# Nanobody substitutions against a Deinococcus monooxygenase

The binder covers a largely nonpolar surface of the antibiotic biosynthesis monooxygenase from Deinococcus psychrotolerans, where a helical stretch lies beside strand and loop residues. It is a 125-residue nanobody (VHH), and the target sequence may represent one domain of the protein. All structures and effects described here are computed, and none is measured.

Target sequence: MMSTSVFIRHVTQPGERETVHSIWERHMAPNITTNGDHEAYFYCFDDNNQDVIVVYQQYTNAESAASFLQTPAYLAYLQEVEPYLMGPAEVTAASPIWVKKTS

Starting nanobody sequence: QVQLVESGGGSVQAGGSLRLSCAASGQISSFQVVGWFRQAPGKEREGVAALFTVFKVAYYADSVKGRFTVSLDNAKNTVYLQMNSLKPEDTALYYCAASHRLSAPPFDPNSYQYWGQGTQVTVSA

Predicted structure:
Amino acid sequence: MMSTSVFIRHVTQPGERETVHSIWERHMAPNITTNGDHEAYFYCFDDNNQDVIVVYQQYTNAESAASFLQTPAYLAYLQEVEPYLMGPAEVTAASPIWVKKTS
Amino acid sequence: QVQLVESGGGSVQAGGSLRLSCAASGQISSFQVVGWFRQAPGKEREGVAALFTVFKVAYYADSVKGRFTVSLDNAKNTVYLQMNSLKPEDTALYYCAASHRLSAPPFDPNSYQYWGQGTQVTVSA
């Protein structure tokens, strides 16, 4: 099975980026930390747009990516965060065809 | 403004096959999830199949696993449900649904923003 890369871009309501971050940290960070199918996760603030969050994540396969969306943690996060977002995330799934090895 | 239109319903004898189509007025590639639901008279609407389009992962109700296949054709802007080995209990009005959100659970109707009007499938013994 091939790893699945997921690129996500969120635009928050004006001034709510830290609110979105706090909600994500309560629901998502603990569950990502313990999830063996998350091969990588980068939660980033856009340095040039104060209302933008960009996320890179990598899963062991597409099925594990889809399964994470059905977890209680993700559902709780989605319900709480939605009022602070400017709409649906931009989501791109991709195949990592070259990955720098880190040790 | 998104419109979904189902087609391909009809009458078939048990053991037969039908392919349902769901044409979208907007780009279907912009949806994060597409699904098929069905409702028989006097019953609640139930999820049949769903496809997380970004991940290309499909889910099926236990009652249809191995018989039904959901697929997406971006070039034709159409979602399909291939139904094989049909049984009388598959008789229902079949609805196509879609959402721009990465919504879960895939068989919860509330996960979907847009709905078609439905196409009737009737399977005789």

Numbering is sequential along each chain and follows no antibody convention. The starting design binds in the model through its CDR2 and CDR3 loops. In CDR2, F52, F55, V57 and Y59 surround target A66, Y59 hydrogen-bonds to target Q70, and V54 and F55 reach the target's strands. In CDR3, L102, A104 and P106 meet target L69, Q70, Y74 and V91. Each trial modifies the best design so far, called the parent, and is compared with it.

## Nonpolar contacts of CDR3 and CDR2

Trial 1 substitutes L to I at position 102, and predicted binding is essentially unchanged. Binder L102 touches target L69 and V91, and its backbone hydrogen-bonds to target Y74. The isomeric isoleucine keeps only the L69 contact. New contacts from binder F52 to target Q70 and binder R101 to target E82 may offset the loss. The parent is retained.

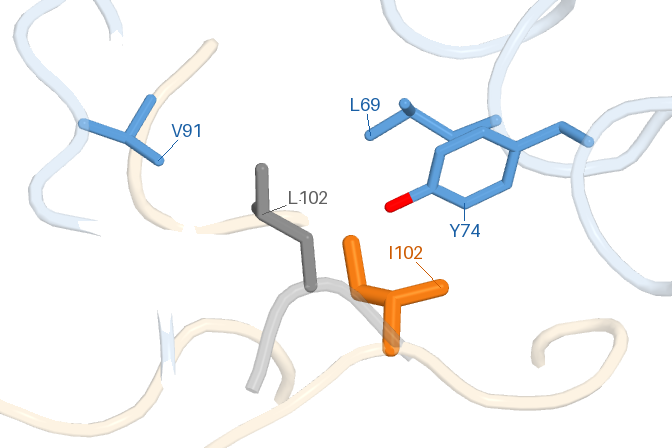
L to I at position 102 with target L69, Y74 and V91; in the close-ups the old side chain is gray, the new one orange and target residues blue. The close-ups each come from a single predicted structure, whose polar contacts are dashed; the text follows the consensus of the predictions, so the two can differ.

In trial 2, P to I at position 106 gives a better predicted binder. Both residues lie against target Q70. Elsewhere, binder F52 gains contact with Q70 while binder L102 loses target L69. Removing proline's backbone constraint may let CDR3 settle differently, although the contacts offer no clear explanation. This variant becomes the parent.

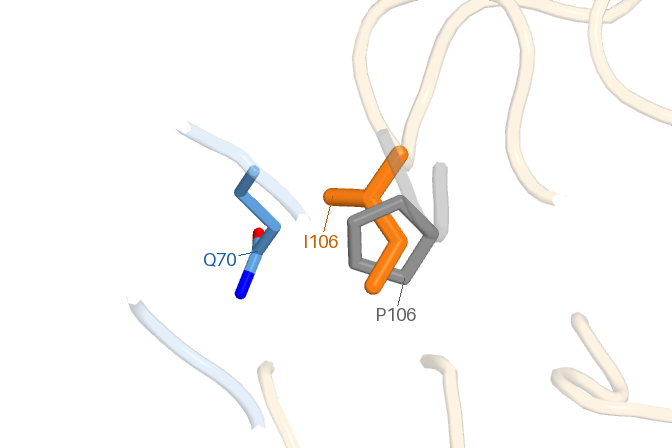
P to I at position 106, beside target Q70.

Trial 3 introduces F to V at position 55 and ranks about level with the parent. The phenylalanine spans target T4, V6, A65, A66, L69 and A93. The smaller valine only grazes this patch and no longer reaches L69, while binder V54 gains target V91. A small nonpolar residue thus appears tolerable in this parent, but it is not adopted.

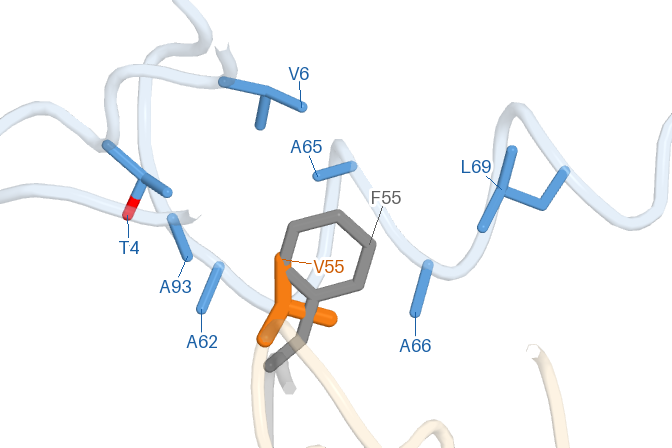
F to V at position 55, with target T4, V6, A62, A65, A66, L69 and A93.

## The surface around target Q70, P88 and V91

Trial 4 combines Q to Y at position 32, F to Y at position 52 and P to L at position 105. Predicted binding is improved. In CDR1, binder residue 32 moves from target L69 to V91, contacting it and hydrogen-bonding to its backbone. Binder Y52 keeps target A66 and L69 and hydrogen-bonds to Q70, as binder Y59 loses its own bond there. Binder L105 rests against target L75, which the proline only brushed. Binder R101 also gains target P88, and L102 gains L69 and V91.

Tyrosine plausibly suits these sites because it offers both a ring for nonpolar surface and a hydroxyl for nearby polar groups. The individual contributions are not separated, and all three substitutions are carried forward.

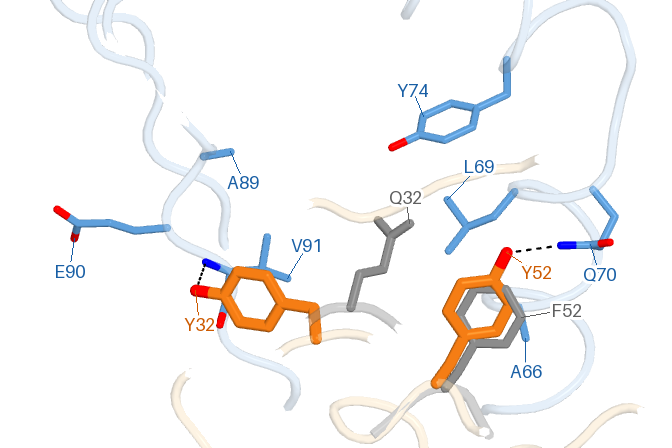
F to Y at position 52 and Q to Y at position 32, with target A66, L69, Q70, Y74, A89, E90 and V91.

With H to R at position 100, trial 5 leaves predicted binding about the same. Either side chain makes only marginal contact with target P88, so the added length and charge apparently find no partner. H100 stays.

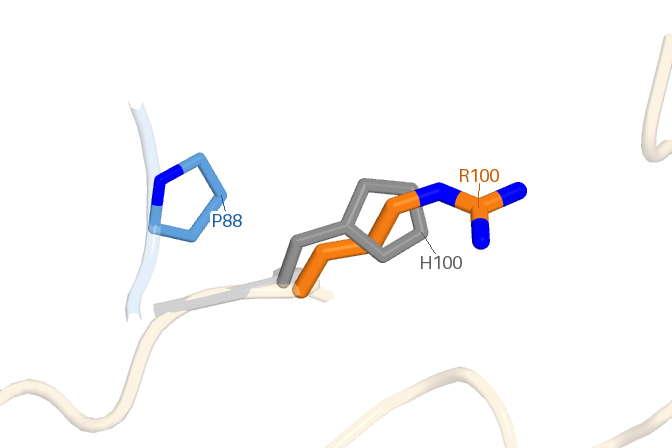
H to R at position 100, near target P88.

Trial 6 makes three substitutions, Y to I at position 32, Y to Q at position 52 and F to L at position 55, and comes out far behind in the prediction. Binder I32 still touches target V91 but has no hydroxyl to bond to its backbone. Q52 merely grazes target L69, and L55 keeps only A65 and A66. CDR3 gains contacts with target Q70 and Y74, but these apparently cannot compensate for the loss of the aromatic side chains. No single substitution can be assigned the effect.

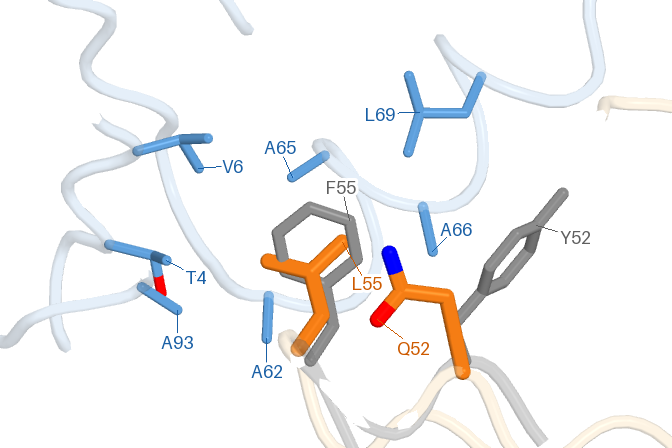
F to L at position 55 and Y to Q at position 52, with target T4, V6, A62, A65, A66, L69 and A93.

In trial 7, I to Y at position 106 greatly reduces predicted binding. The tyrosine makes fuller contact with target Q70 than the isoleucine does in this parent. However, binder Y59 loses Q70, R101 loses target P88 and A104 loses target L75. The bulky ring probably gains its contact by displacing other parts of the interface, and I106 is kept.

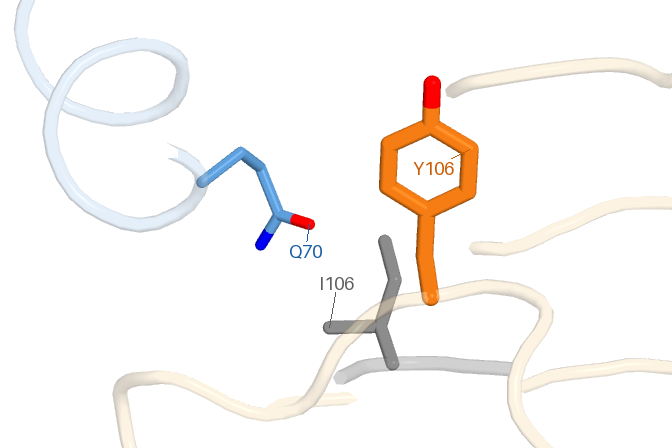
I to Y at position 106, next to target Q70.

## CDR2 between the helix and the strands

Trial 8, V to R at position 54, ranks worse. Binder V54 lies against target A93, whereas the arginine gives up that contact and hydrogen-bonds to the backbone of target V91. A flexible, charged group is costly to remove from water, so the bond may be a poor exchange for a compact nonpolar contact.

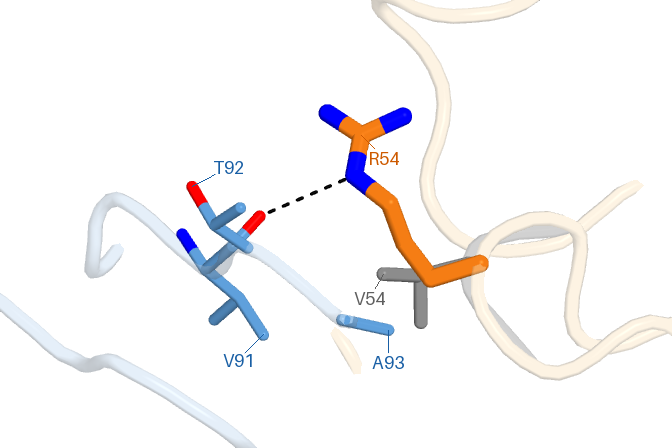
V to R at position 54, with target V91, T92 and A93.

Trial 9 brings together F to V at position 55, V to P at position 57 and A to G at position 104, yielding a much poorer predicted binder. The variant cannot be placed reliably on the target. In the parent, V57 covers target A62, E63 and A66, and A104 touches target L75 and bonds to Q70 through its backbone. Proline and glycine may disturb the loop conformations. V55 was tolerated in trial 3, but in a different parent, so it too may contribute.

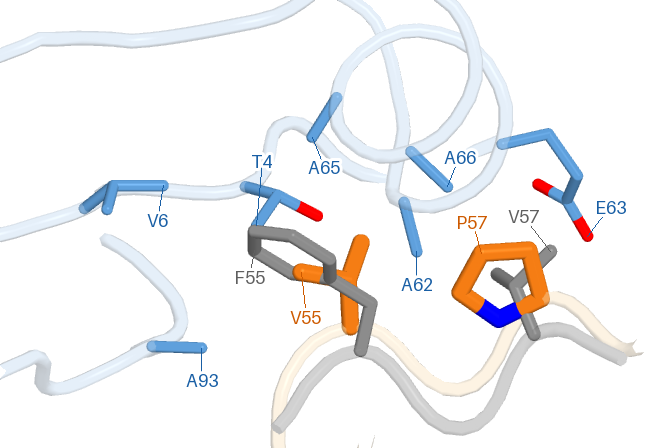
F to V at position 55 and V to P at position 57, laid onto the parent's pose, with target T4, V6, A62, E63, A65, A66 and A93.

Trial 10 tests F to T at position 55 alone, and predicted binding is sharply reduced. The position of the nanobody becomes uncertain. In this parent, F55 covers target V6, A65, A66, L69 and A93, all of them nonpolar. Threonine resembles valine in shape, which suggests that its hydroxyl is unwelcome here, although the change of parent since trial 3 limits the comparison.

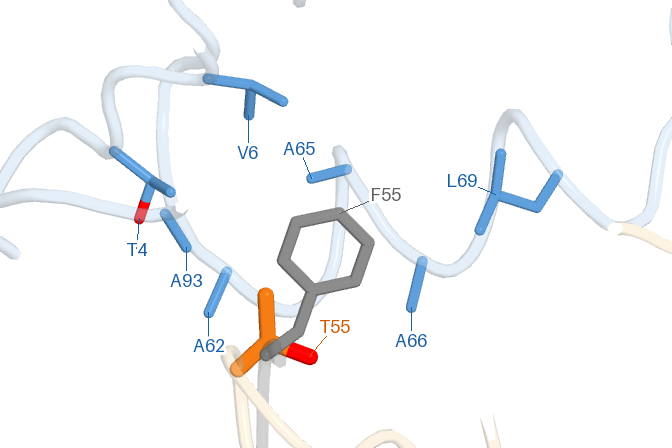
F to T at position 55, laid onto the parent's pose, with target T4, V6, A62, A65, A66, L69 and A93.

Y to H at position 52, in trial 11, ranks far worse and gives no dependable model of the complex. Histidine is smaller and more polar than tyrosine. It probably cannot both cover target A66 and L69 and reach Q70 as the parent's Y52 does.

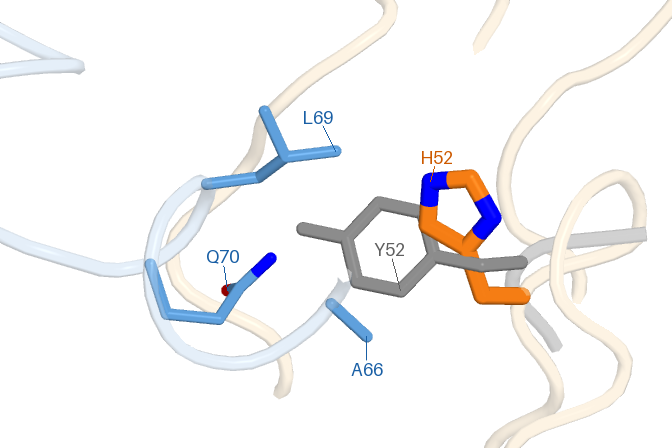
Y to H at position 52, with target A66, L69 and Q70.

Trial 12 combines Y to N at position 52, F to M at position 55 and V to Y at position 57. It falls far behind in the prediction, and no binding mode is established. All three parent residues touch target A66. Replacing two rings with a short amide and a flexible chain, while enlarging residue 57, may spoil the fit around that alanine, but the effects cannot be separated.

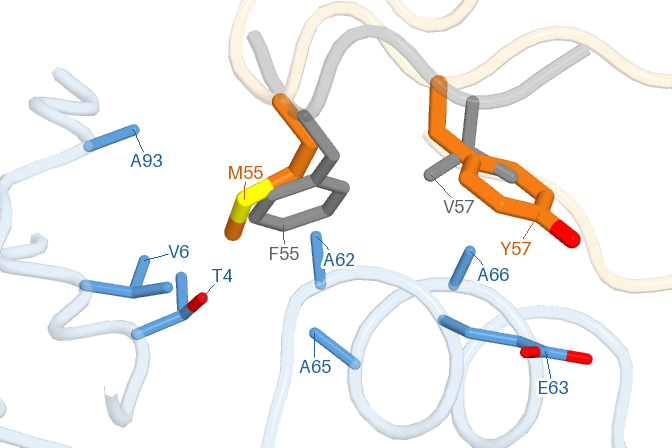
F to M at position 55 and V to Y at position 57, with target T4, V6, A62, E63, A65, A66 and A93.

In trial 13, Y to R at position 32, F to S at position 55 and R to K at position 101 together give a far poorer predicted binder. Its placement is unreliable, so only the parent's contacts can be described. Besides the F55 patch, the substitutions affect the bond from Y32 to target V91, and the contacts of R101, which touches target P88 and forms a salt bridge with E82. Lysine preserves that charge, but not the shape of arginine.

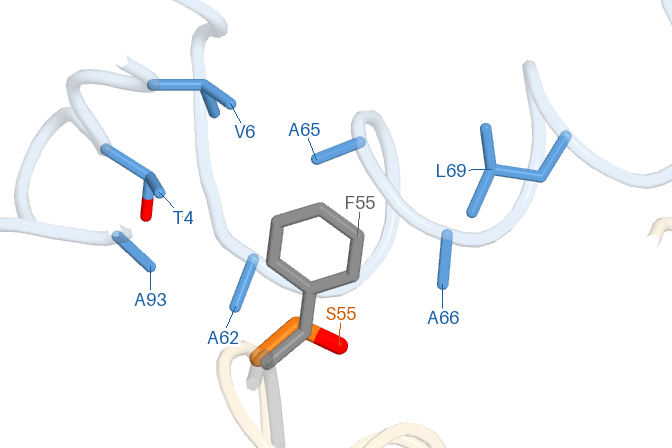
F to S at position 55, laid onto the parent's pose, with target T4, V6, A62, A65, A66, L69 and A93.

Trial 14 isolates F to S at position 55, and predicted binding is greatly reduced. Again the model settles on no credible arrangement. This substitution could by itself account for trial 13. As with threonine, a small hydroxyl-bearing side chain appears ill-suited to the nonpolar patch between the target's helix and strands.

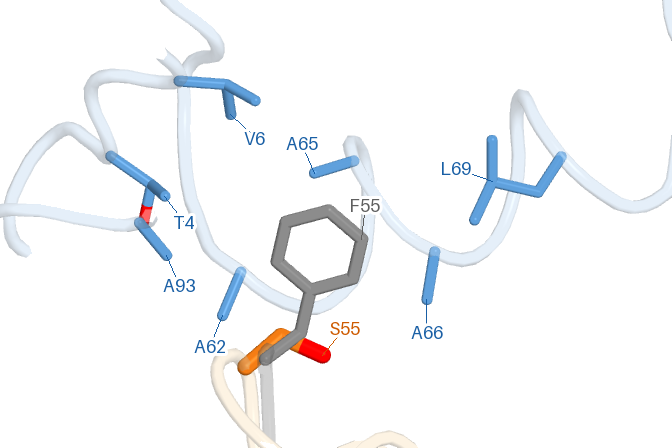
The single substitution F to S at position 55 on the parent's pose, with target T4, V6, A62, A65, A66, L69 and A93.

## Contacts along target A66 to L75

Trial 15 substitutes Y to T at position 59 and comes out behind in the prediction. Binder Y59 lies against target A66 and Q70, whereas the threonine makes no consistent contact with the target. The ring's reach therefore seems useful even without its original hydrogen bond to Q70.

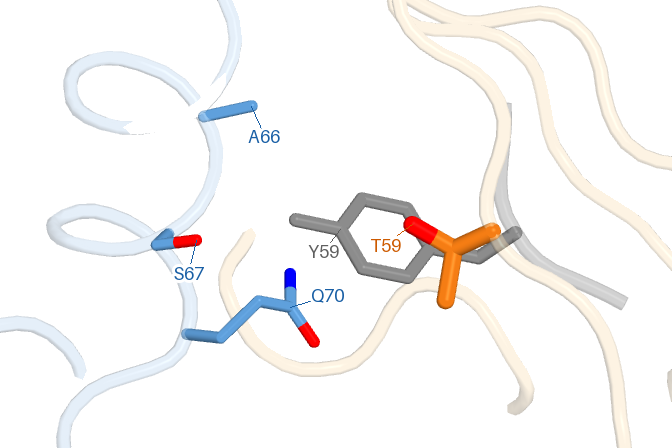
Y to T at position 59, with target A66, S67 and Q70.

In trial 16, L to Y at position 102 reduces predicted binding. The tyrosine retains target L69 and V91 and adds Y74, and binder Y32 gains a bond to the backbone of target A89. However, binder R101 loses target P88, and A104, though now resting against Q70, loses its backbone bond there and its contact with L75. Since isoleucine was tolerated in an earlier parent, the larger ring is the likely source of the disturbance.

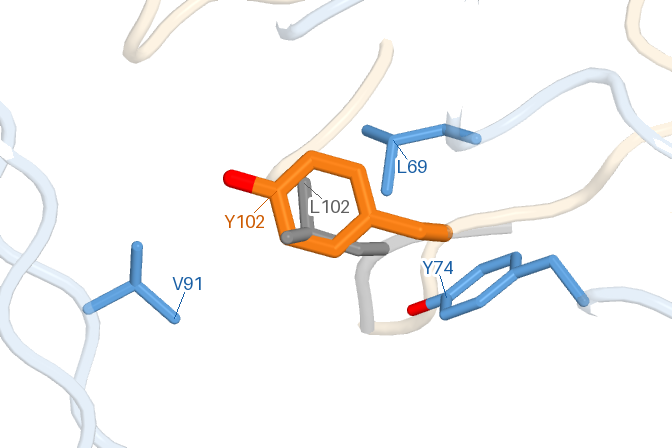
L to Y at position 102, with target L69, Y74 and V91.

Trial 17 combines F to S at position 55, Y to I at position 59 and H to Y at position 100, and ranks far worse. No trustworthy complex emerges. The variant lacks the parent's rings at both 55 and 59, but S55 alone already causes a large predicted loss, so little can be inferred about I59 or Y100.

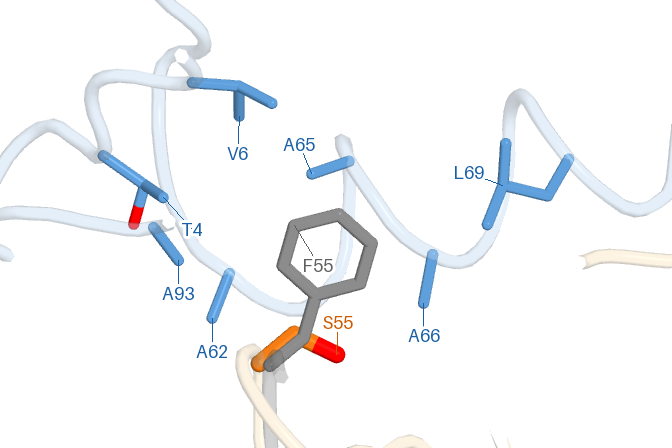
F to S at position 55 from this combination, laid onto the parent's pose, with target T4, V6, A62, A65, A66, L69 and A93.

Trial 18, Y to W at position 52, produces a much poorer predicted binder. The tryptophan touches target A66, L69 and Q70 but makes no hydrogen bond to Q70, a role that returns to binder Y59. Binder Y32 shifts its bond from target V91 to A89, and S103 gains one to the backbone of target L69. Meanwhile R101 loses target P88 and A104 loses its bond to Q70. These rearrangements suggest that the indole is too large for the site.

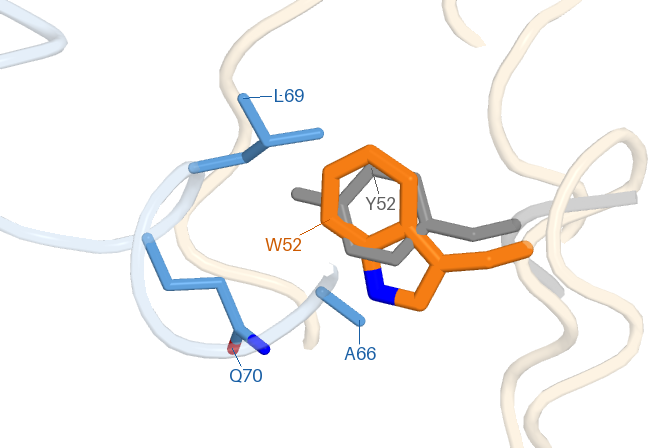
Y to W at position 52, with target A66, L69 and Q70.

In trial 19, A to N at position 104 improves predicted binding. Binder N104 keeps the alanine's backbone bond to target Q70 and its contact with L75. Its side chain adds hydrogen bonds to the backbone of target L69, Q70 and T71, where the helix gives way to a loop. Helix ends often expose unpaired backbone groups, and a short amide is plausibly well matched to them. The substitution is carried forward.

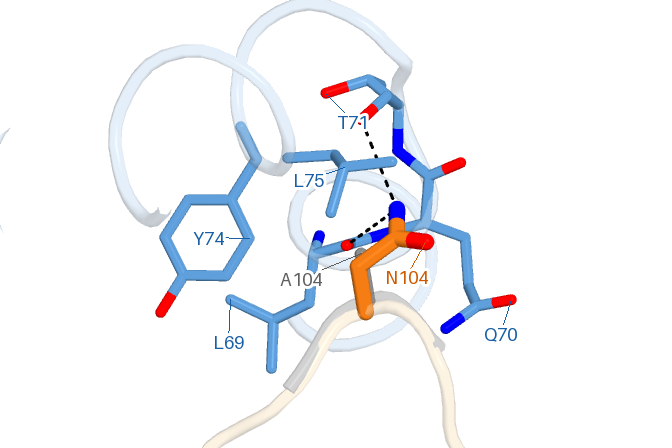
A to N at position 104, with target L69, Q70, T71, Y74 and L75.

## The resulting interface

The trial 19 design is the best overall. It ranks far better than the starting nanobody, and its interface is predicted with confidence. It carries Y32, Y52, N104, L105 and I106 in place of the original residues.

Final nanobody sequence: QVQLVESGGGSVQAGGSLRLSCAASGQISSFYVVGWFRQAPGKEREGVAALYTVFKVAYYADSVKGRFTVSLDNAKNTVYLQMNSLKPEDTALYYCAASHRLSNLIFDPNSYQYWGQGTQVTVSA

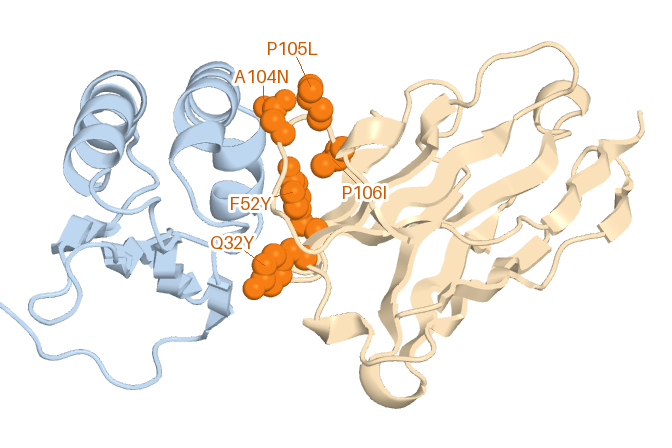
The whole final complex, with the target pale blue, the binder pale orange and the side chains that differ from the start as orange spheres.

## What the target wants from a binder

The predictions favor nonpolar coverage of target A66, L69 and the adjoining strands, bordered by hydrogen bonds to Q70 and to the target's backbone. In CDR2, they favor tyrosine at binder position 52, covering A66 and L69 while bonding to Q70. Position 55 needs a nonpolar side chain, with phenylalanine the best supported, and position 59 prefers tyrosine to threonine. Valines at 54 and 57 cover target A93 and the start of the helix, although 57 is never varied alone.

In CDR3, the favored residues are a medium-sized aliphatic at 102 for target L69 and V91, asparagine at 104 for the backbone at the helix end, and isoleucine at 106. Binder Y32 at target V91 and L105 at target L75 complete the interface, with the caveat that they are introduced together with Y52. Binder R101 contacts target P88, while position 100 appears peripheral.

The predictions disfavor serine or threonine at 55, histidine or tryptophan at 52, arginine at 54, and tyrosine at 102 or 106. Added bulk can increase one residue's contacts and still reduce predicted binding, so each substitution is best judged by what the whole interface retains.